Side-chain swaps in a minibinder against a DUF3775 domain protein

The target, a DUF3775 domain-containing protein from Alphaproteobacteria: MDELTINSEYMRRLLEKLRAVMGREGEVMPDIAGNASDDERPATLQETPGDLLLQELTEEIEAMDDDHKHELVALMWLGRGDFSAAEWPEAMSLAAERHDGPTSRYLLSHPRVADQLASGLEELGYSHVLQDGLY

The starting binder, 72 residues long: SNEETERFVWDRLLPKDRPGFRRLVAALRAQREAGLRALGGDDDARAIFERDFAEYADSAMLRFLRNARRAN

In silico complex, binder last:
């Protein structure tokens, strides 16, 4: 059953931005790529550019429809193991009732949020979102 | 924050489940303080610990709620 309303392309791009912001360059040291210099612009983001990307991502998340914000939170919980896919309606209900401040602040306070969102997508049956668009 | 999650969970627990939750919260607070004490003044290590622990505590409290609801 399709329970997710966020557009797949948008979600993929959001995950890419989250990985960039959370210091997951290479997922940090991509073990296979062989060297830490596969990022073409590595050094400059240590001063101010990272703050700008974080600010832009914060604003982007806050501009999302409330239903989509709730989906992000519930997906993170699912990927974290707090709920199973069968409990998706309960996770969504709890996410919608949580009013503790900006969704962006909550999500971005979790250093593994991108991986958790990805795991949640897989558990909910949306693995296709994670595949590159090669086909 | 963890404090916001604590209130959120508390308000949704049946009275019979609240004492166990209070014990969980107390244990989490003690674990946080012990971890910070072990790190001393290393500001970078403390910041990493704080974020990791906040995520752990958030998850522990939400799992408590889920488990309490499943147990009726």

The target's site combines hydrophobic and aromatic side chains (Trp77, Phe83, Leu94, Tyr106, Pro111) with acidic ones (Asp82, Glu87, Glu90, Glu97, Asp100) and basic ones (Arg80, Arg98, Arg105, Arg112). The binder meets it with helices 1 and 3. All structures and binding effects here are computed predictions rather than measurements. Each step makes one or two swaps in the reference, meaning the best binder so far, and only improvements carry forward.

1. In binder helix 3, Asp52 grazes target Pro111, while Arg66 lies against target Glu87 and hydrogen-bonds to the Asp82 backbone. What happens to binding with p.Asp52Tyr and p.Arg66Lys? Predicted binding increases greatly, and this becomes the reference. Tyr52 rests on target Pro111 and Arg112; Lys66 keeps the backbone bond, meets target Phe83 and forms a salt bridge with Glu87. Both the ring's broad surface and the new charge pair may help.

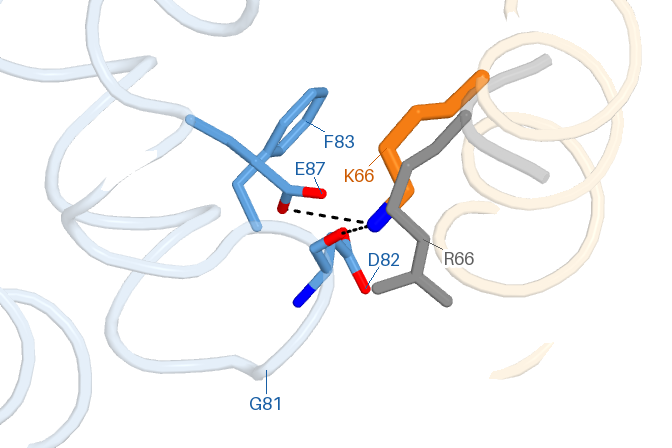
The p.Arg66Lys swap, with the old side chain gray, the new one orange, and target Gly81, Asp82, Phe83 and Glu87 blue. Throughout, dashed lines are the polar contacts of just the one model drawn; only those that persist from model to model count as bonds in the text.

2. Also in binder helix 3, Asp44 has no lasting target contact, while Asp58 pairs with target Arg80 and hydrogen-bonds to Tyr106. Which way do p.Asp44Asn and p.Asp58Asn shift affinity? Sharply downward, by prediction. The variant cannot be placed reliably on the target. Losing the charge opposite Arg80 is the likelier cause, though the swaps are not separated.

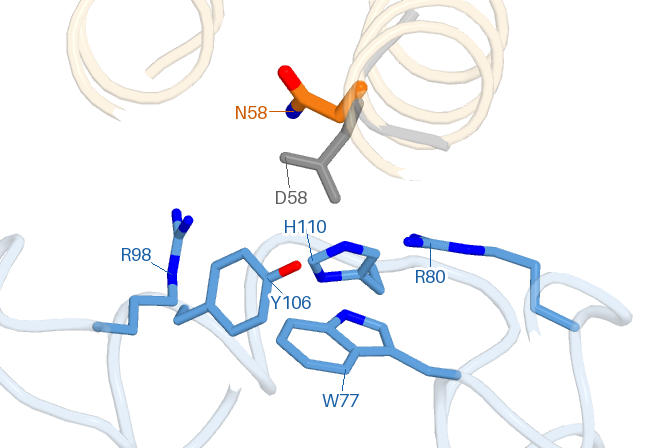
The p.Asp58Asn swap beside target Trp77, Arg80 and Tyr106.

3. Binder Asp58 also leans against target Tyr106. What affinity change should we expect from the hydrophobic swap p.Asp58Ile alone? A large predicted decrease, again without a dependable bound structure. Isoleucine offers neither a salt bridge nor a side-chain hydrogen bond, which suggests that bulk cannot stand in for the carboxylate.

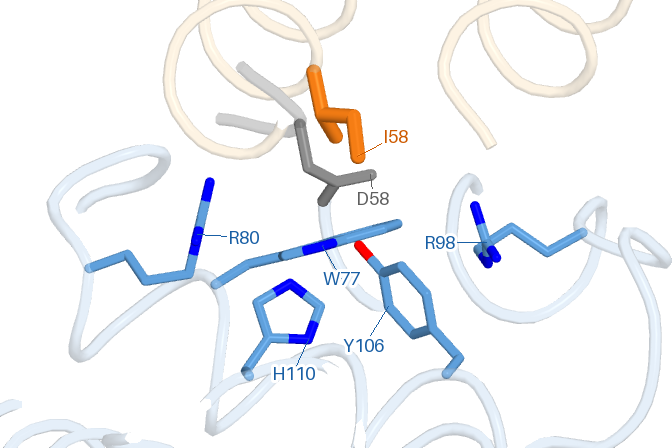
The p.Asp58Ile swap with target Arg80, Tyr106 and His110.

4. Binder Arg70, at the end of helix 3, pairs with target Glu87 and Glu90. What does p.Arg70Tyr do to the interaction? It greatly loosens the modelled interaction. Tyr70 lies against Glu90 and the binder shifts, costing its Arg12 a bond to the target's Glu97 backbone and its Leu65 a contact with target Leu94. Accommodating the ring may be what disturbs the wider interface.

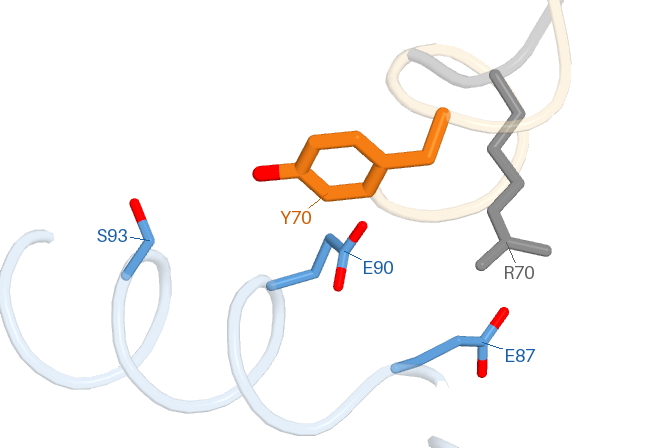
The p.Arg70Tyr swap near target Glu87, Glu90 and Ser93.

5. Phe8, in binder helix 1, nestles among target Leu94, Glu97 and Arg98. How about p.Phe8Tyr and binding? No appreciable effect is predicted, so phenylalanine stays. Tyr8 still touches Glu97 and Arg98 and hydrogen-bonds to the Leu94 backbone, while binder Arg69 gains contact with Leu94. The new bond may only repay the cost of taking a hydroxyl out of water.

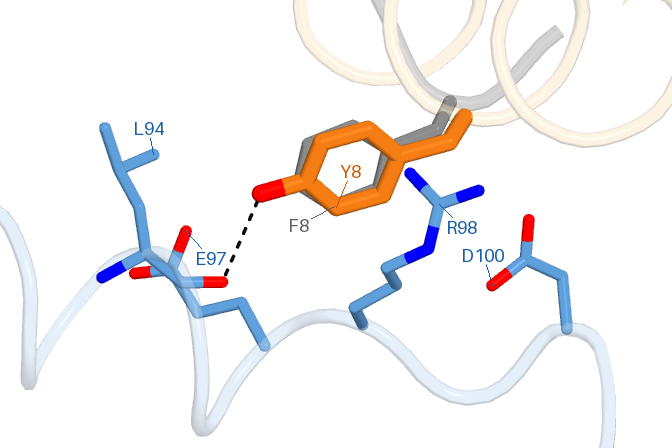
The p.Phe8Tyr swap among target Leu94, Glu97, Arg98 and Asp100.

6. Binder Glu4, in helix 1, touches target Asp100 and pairs with Arg105; binder Arg51, in helix 3, rests on target Met29. If we introduce p.Glu4Gln and p.Arg51Gly, what happens? Predicted binding decreases steeply. Gln4 meets target Arg98, Gly51 has no steady partner, and the binder moves: its Thr5 loses a hydrogen bond to Arg98, and its Phe8 trades target Glu97 and Arg98 for Phe83 and Glu90. Either lost contact, or glycine's tendency to weaken helices, could be responsible.

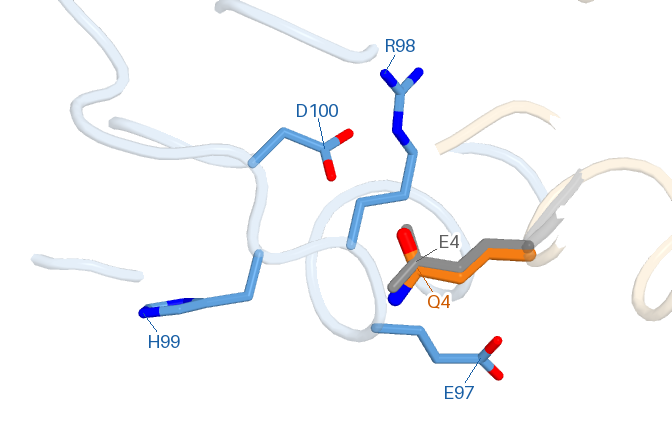
The p.Glu4Gln swap near target Arg98 and Asp100, with the old binder overlaid on the new pose.

7. Binder Asp44 has no regular partner, and Tyr52 covers target Pro111 and Arg112. In which direction do p.Asp44Arg and p.Tyr52Asp move affinity? Downward, with a large predicted drop. No trustworthy bound arrangement emerges. Removing the ring plausibly contributes, but an effect of Arg44 cannot be excluded.

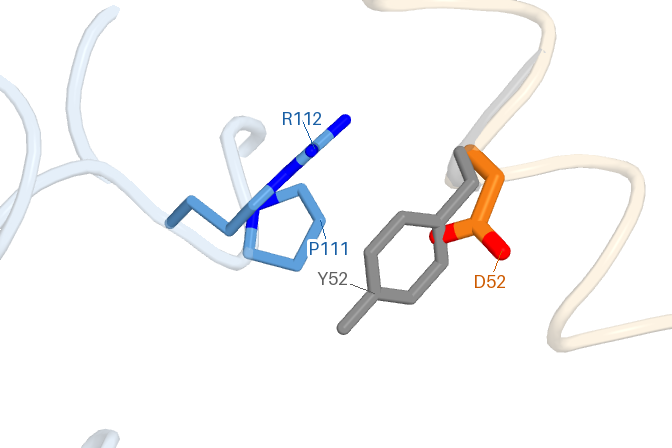
The p.Tyr52Asp swap, overlaid on the reference pose, with target Pro111 and Arg112.

8. Binder Asp58 engages target Arg80 and Tyr106, while binder Arg69, late in helix 3, pairs with target Glu97. What change is expected from p.Asp58Asn with p.Arg69Tyr? A large decrease in computed affinity. The binder's placement is uncertain, as in step 2, so suspicion falls on the shared Asn58, although Tyr69 could add to the damage.

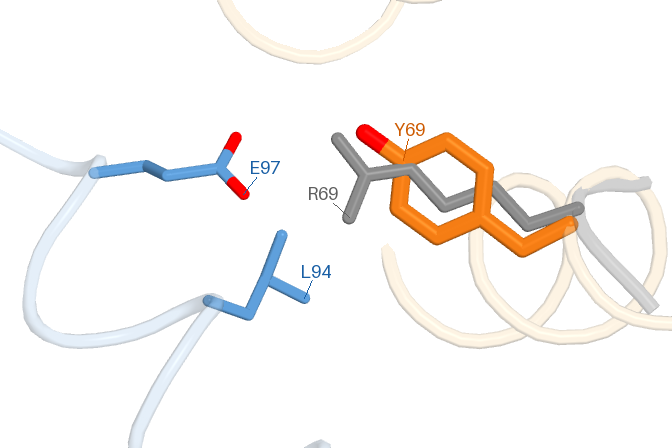
The p.Arg69Tyr swap, overlaid on the reference pose, with target Leu94 and Glu97.

9. Consider binder Tyr52 alone, lying across target Pro111 and Arg112. What does p.Tyr52Ser do to the interaction? It is predicted to loosen it. Ser52 makes no lasting contact, and a new touch between binder Glu55 and target Arg80 does not compensate. This isolates the tyrosine's contribution, probably that of a flat ring covering proline and arginine surfaces beyond serine's reach.

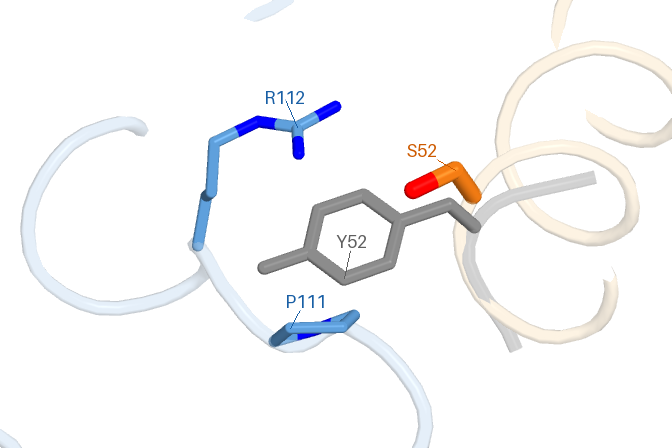
The p.Tyr52Ser swap beside target Pro111 and Arg112.

10. Arg12, in binder helix 1, bonds to both the backbone and carboxylate of target Glu97. Binder Arg63, in helix 3, pairs with target Asp82 and hydrogen-bonds to the Arg80 and Gly81 backbones. What of p.Arg12Lys with p.Arg63Asp? Together they impair predicted binding. Lys12 merely touches Glu97, Asp63 disengages, and binder Asp11 sits near the like-charged target Asp100. Both swaps give up polar bonds, so either may account for the loss.

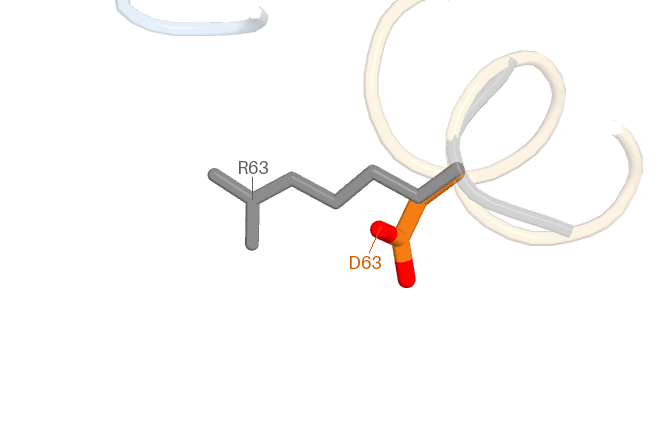
The p.Arg63Asp swap, with the old binder overlaid on the new pose and no target residue near enough to draw.

11. In binder helix 3, Ala47 has no stable target contact and Leu62 sits against target Trp77. What happens on introducing p.Ala47Trp and p.Leu62Asp? Predicted binding decreases greatly, and the complex cannot be modelled with confidence. Burying a charge beside tryptophan and near target Asp82 would probably be costly, though the bulky Trp47 may also matter.

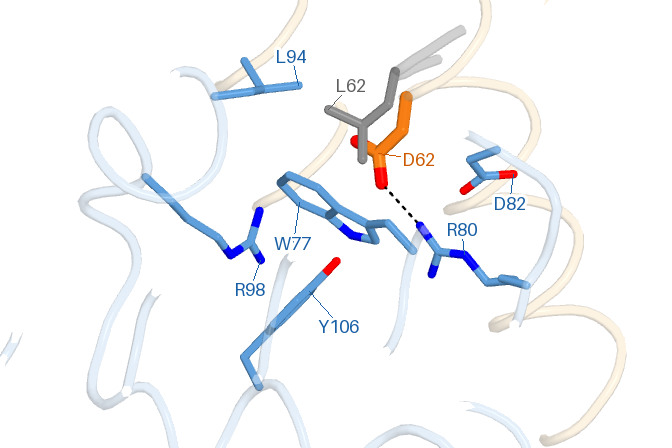
The p.Leu62Asp swap, overlaid on the reference pose, with target Trp77, Asp82 and Leu94.

12. Binder Tyr52 contacts target Pro111 and Arg112, and binder Arg70 bridges target Glu87 and Glu90. Which way does affinity go with p.Tyr52Arg and p.Arg70Asn? Downward, the prediction says. Arg52 brings positive charge close to Arg112, Asn70 only brushes the glutamates, and binder Lys66 settles against Glu87. Trading a ring contact for repulsion is a plausible cause, although this pair cannot apportion the loss.

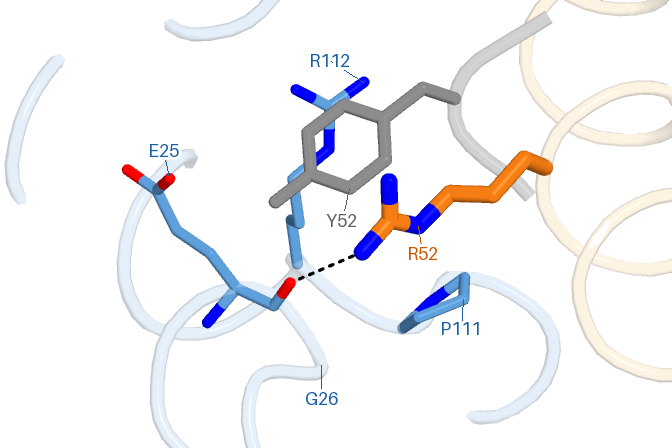
The p.Tyr52Arg swap with target Glu25, Gly26, Pro111 and Arg112.

13. Binder Leu62 touches target Trp77. What affinity change do you expect from its isomer, in p.Leu62Ile? A predicted increase, and the variant becomes the reference. Ile62 retains Trp77 and also reaches target Asp82 and Phe83. Branching closer to the backbone seems to fit this surface better while preserving hydrophobic character.

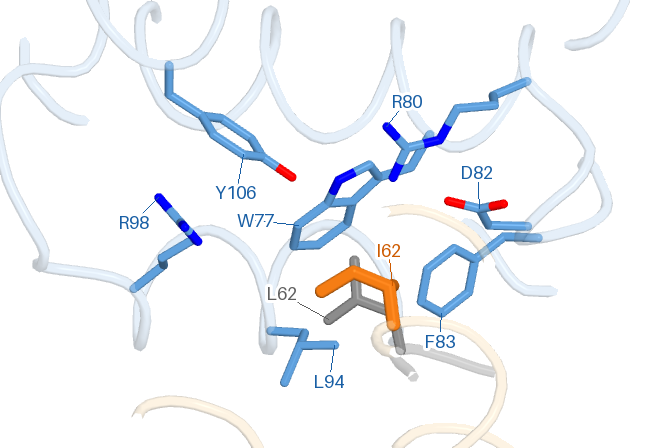
The p.Leu62Ile swap among target Trp77, Asp82 and Phe83.

14. In binder helix 3, Ala54 lacks a steady partner, while Glu55 lies along target His110, Pro111 and Arg112, bonding to that arginine's backbone and charged tip. What do p.Ala54Phe and p.Glu55Asp do to the interaction? They tighten it in the prediction, and both join the reference. Phe54 rests on target Ser109 and His110. Asp55 pairs with target Arg80 and Arg112 and hydrogen-bonds to His110 and Gln116, while binder Asp58 and Ser59 gain contacts with Arg80. The added ring, the shorter acid or both may supply the benefit.

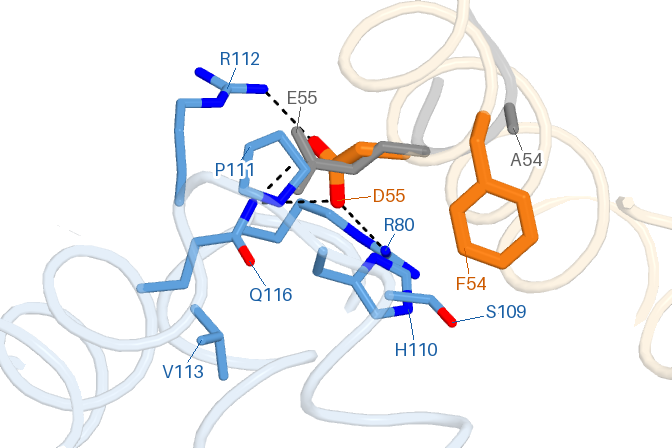
The p.Glu55Asp and p.Ala54Phe swaps with target Arg80, Ser109, His110, Arg112 and Gln116.

15. Pro19, in binder helix 2, makes no lasting target contact, whereas Arg70 still pairs with target Glu87 and Glu90. How about p.Pro19Asp with p.Arg70Asn? Essentially no effect on predicted binding, and the reference stands. Asp19 finds no partner and Asn70 only skims Glu87. Unless the swaps offset each other, those salt bridges are dispensable, which points toward the incoming tyrosine in step 4 and position 52 in step 12.

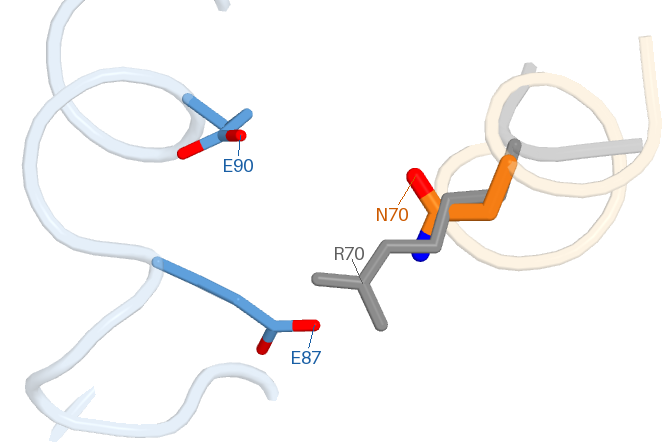
The p.Arg70Asn swap near target Glu87 and Glu90.

16. Binder Arg69 forms a salt bridge with target Glu97. What happens if we introduce p.Arg69Val? Predicted binding stays about the same, and the swap is not kept. Val69 loses contact, binder Phe8 leaves target Leu94, and binder Asp11 approaches target Asp100. The bridge may add little because binder Arg12 already pairs with Glu97.

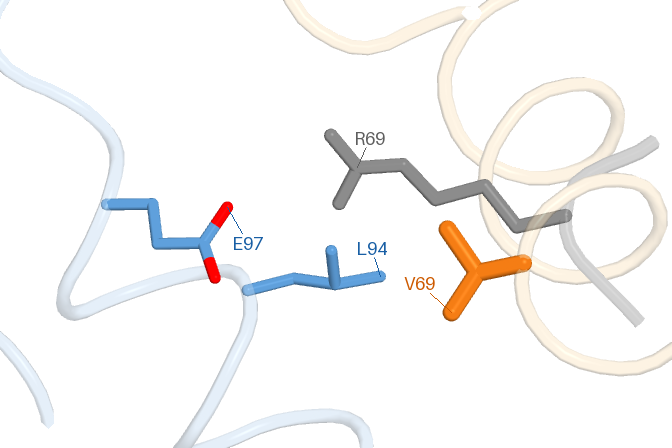
The p.Arg69Val swap near target Leu94 and Glu97.

17. Binder Arg12 holds target Glu97, and binder Asp58 sits among target Arg80, Tyr106 and His110. Where do p.Arg12Lys and p.Asp58Arg send affinity? Far downward, by prediction, leaving no reliable bound geometry. Arg58 would face the positive Arg80, a likely repulsion consistent with the other losses at this position, though Lys12 may share the blame.

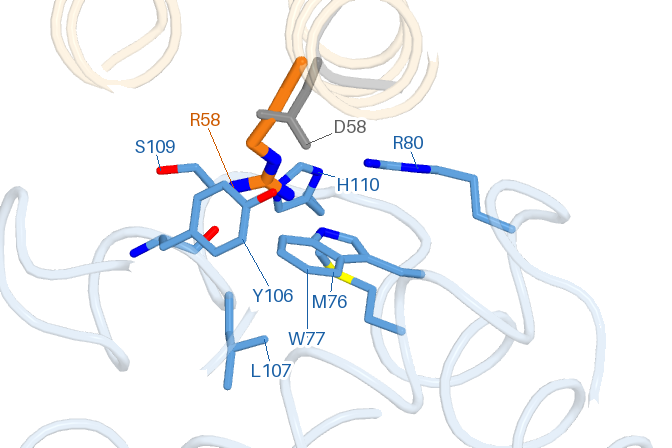
The p.Asp58Arg swap, overlaid on the reference pose, with target Arg80, Tyr106 and His110.

18. Neither Gln31 in binder helix 2 nor Asn72 at the binder's tail touches the target consistently. What change is expected from p.Gln31Glu with p.Asn72Gln? None to speak of in computed affinity, so neither is kept. The new side chains also lack steady contacts, which probably explains the indifference.

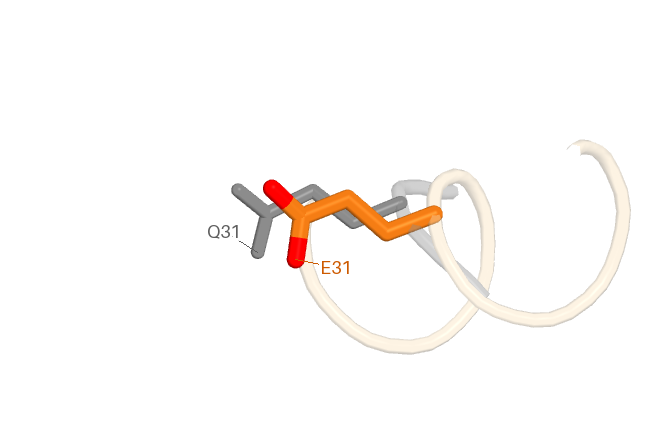
The p.Gln31Glu swap, with no target residue close enough to show.

19. Binder Arg69 remains paired with target Glu97. What does removing its side chain, in p.Arg69Gly, do to the interaction? Nothing notable; the predicted interaction holds, and the reference is unchanged. Gly69 has no steady contact, but binder Arg70 leaves target Glu87 and Glu90 to pair with Glu97 and touch Leu94. With valine also tolerated, Arg69 appears to contribute little.

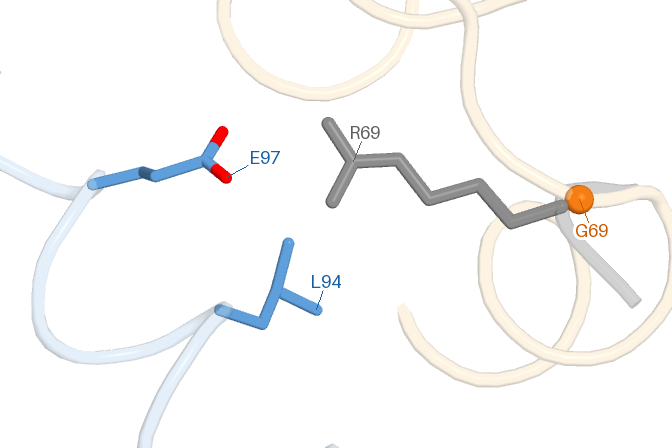
The p.Arg69Gly swap beside target Leu94 and Glu97.

The best design overall is the reference from step 14, carrying p.Asp52Tyr, p.Ala54Phe, p.Glu55Asp, p.Leu62Ile and p.Arg66Lys. Its interface is modelled with confidence, and its predicted binding is far better than that of the start.

Its sequence: SNEETERFVWDRLLPKDRPGFRRLVAALRAQREAGLRALGGDDDARAIFERYFFDYADSAMIRFLKNARRAN

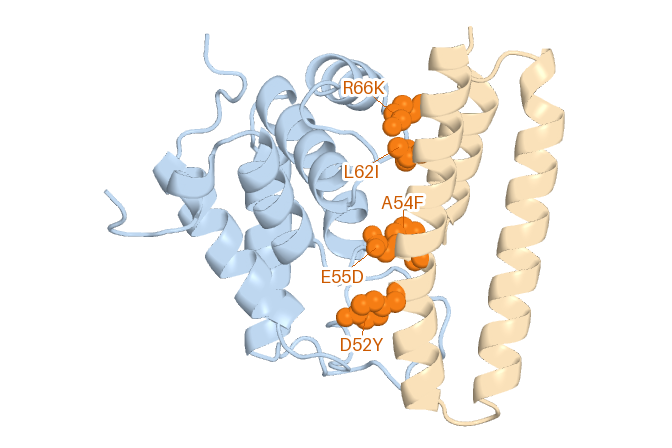
The whole final complex, with the target pale blue, the binder pale orange and side chains that differ from the start as orange spheres.

What, then, does this target want from a binder? The predictions favor a helix 3 that combines short acids with well-fitted hydrophobic groups. The clearest preferences are aspartate at binder position 58, facing target Arg80 and Tyr106; tyrosine at 52, covering target Pro111 and Arg112; and isoleucine at 62, against target Trp77 and Phe83. Binder Phe54 and Asp55 are favored as a pair around target His110. Binder Lys66 suits target Glu87, although its own contribution is not isolated.

The predictions also support an aromatic ring at binder position 8, either phenylalanine or tyrosine. On the weaker evidence of paired swaps, they favor keeping binder Glu4, Arg12, Arg51 and Arg63. The salt bridges from binder positions 69 and 70 appear optional, and the swaps tried at 19, 31 and 72 make little apparent difference.

In the binder, the predictions argue against replacing Asp58, putting a small or charged residue at 52, or placing tyrosine at 70. More tentatively, they also disfavor an acid at 62 or 63, near the target's own Asp82.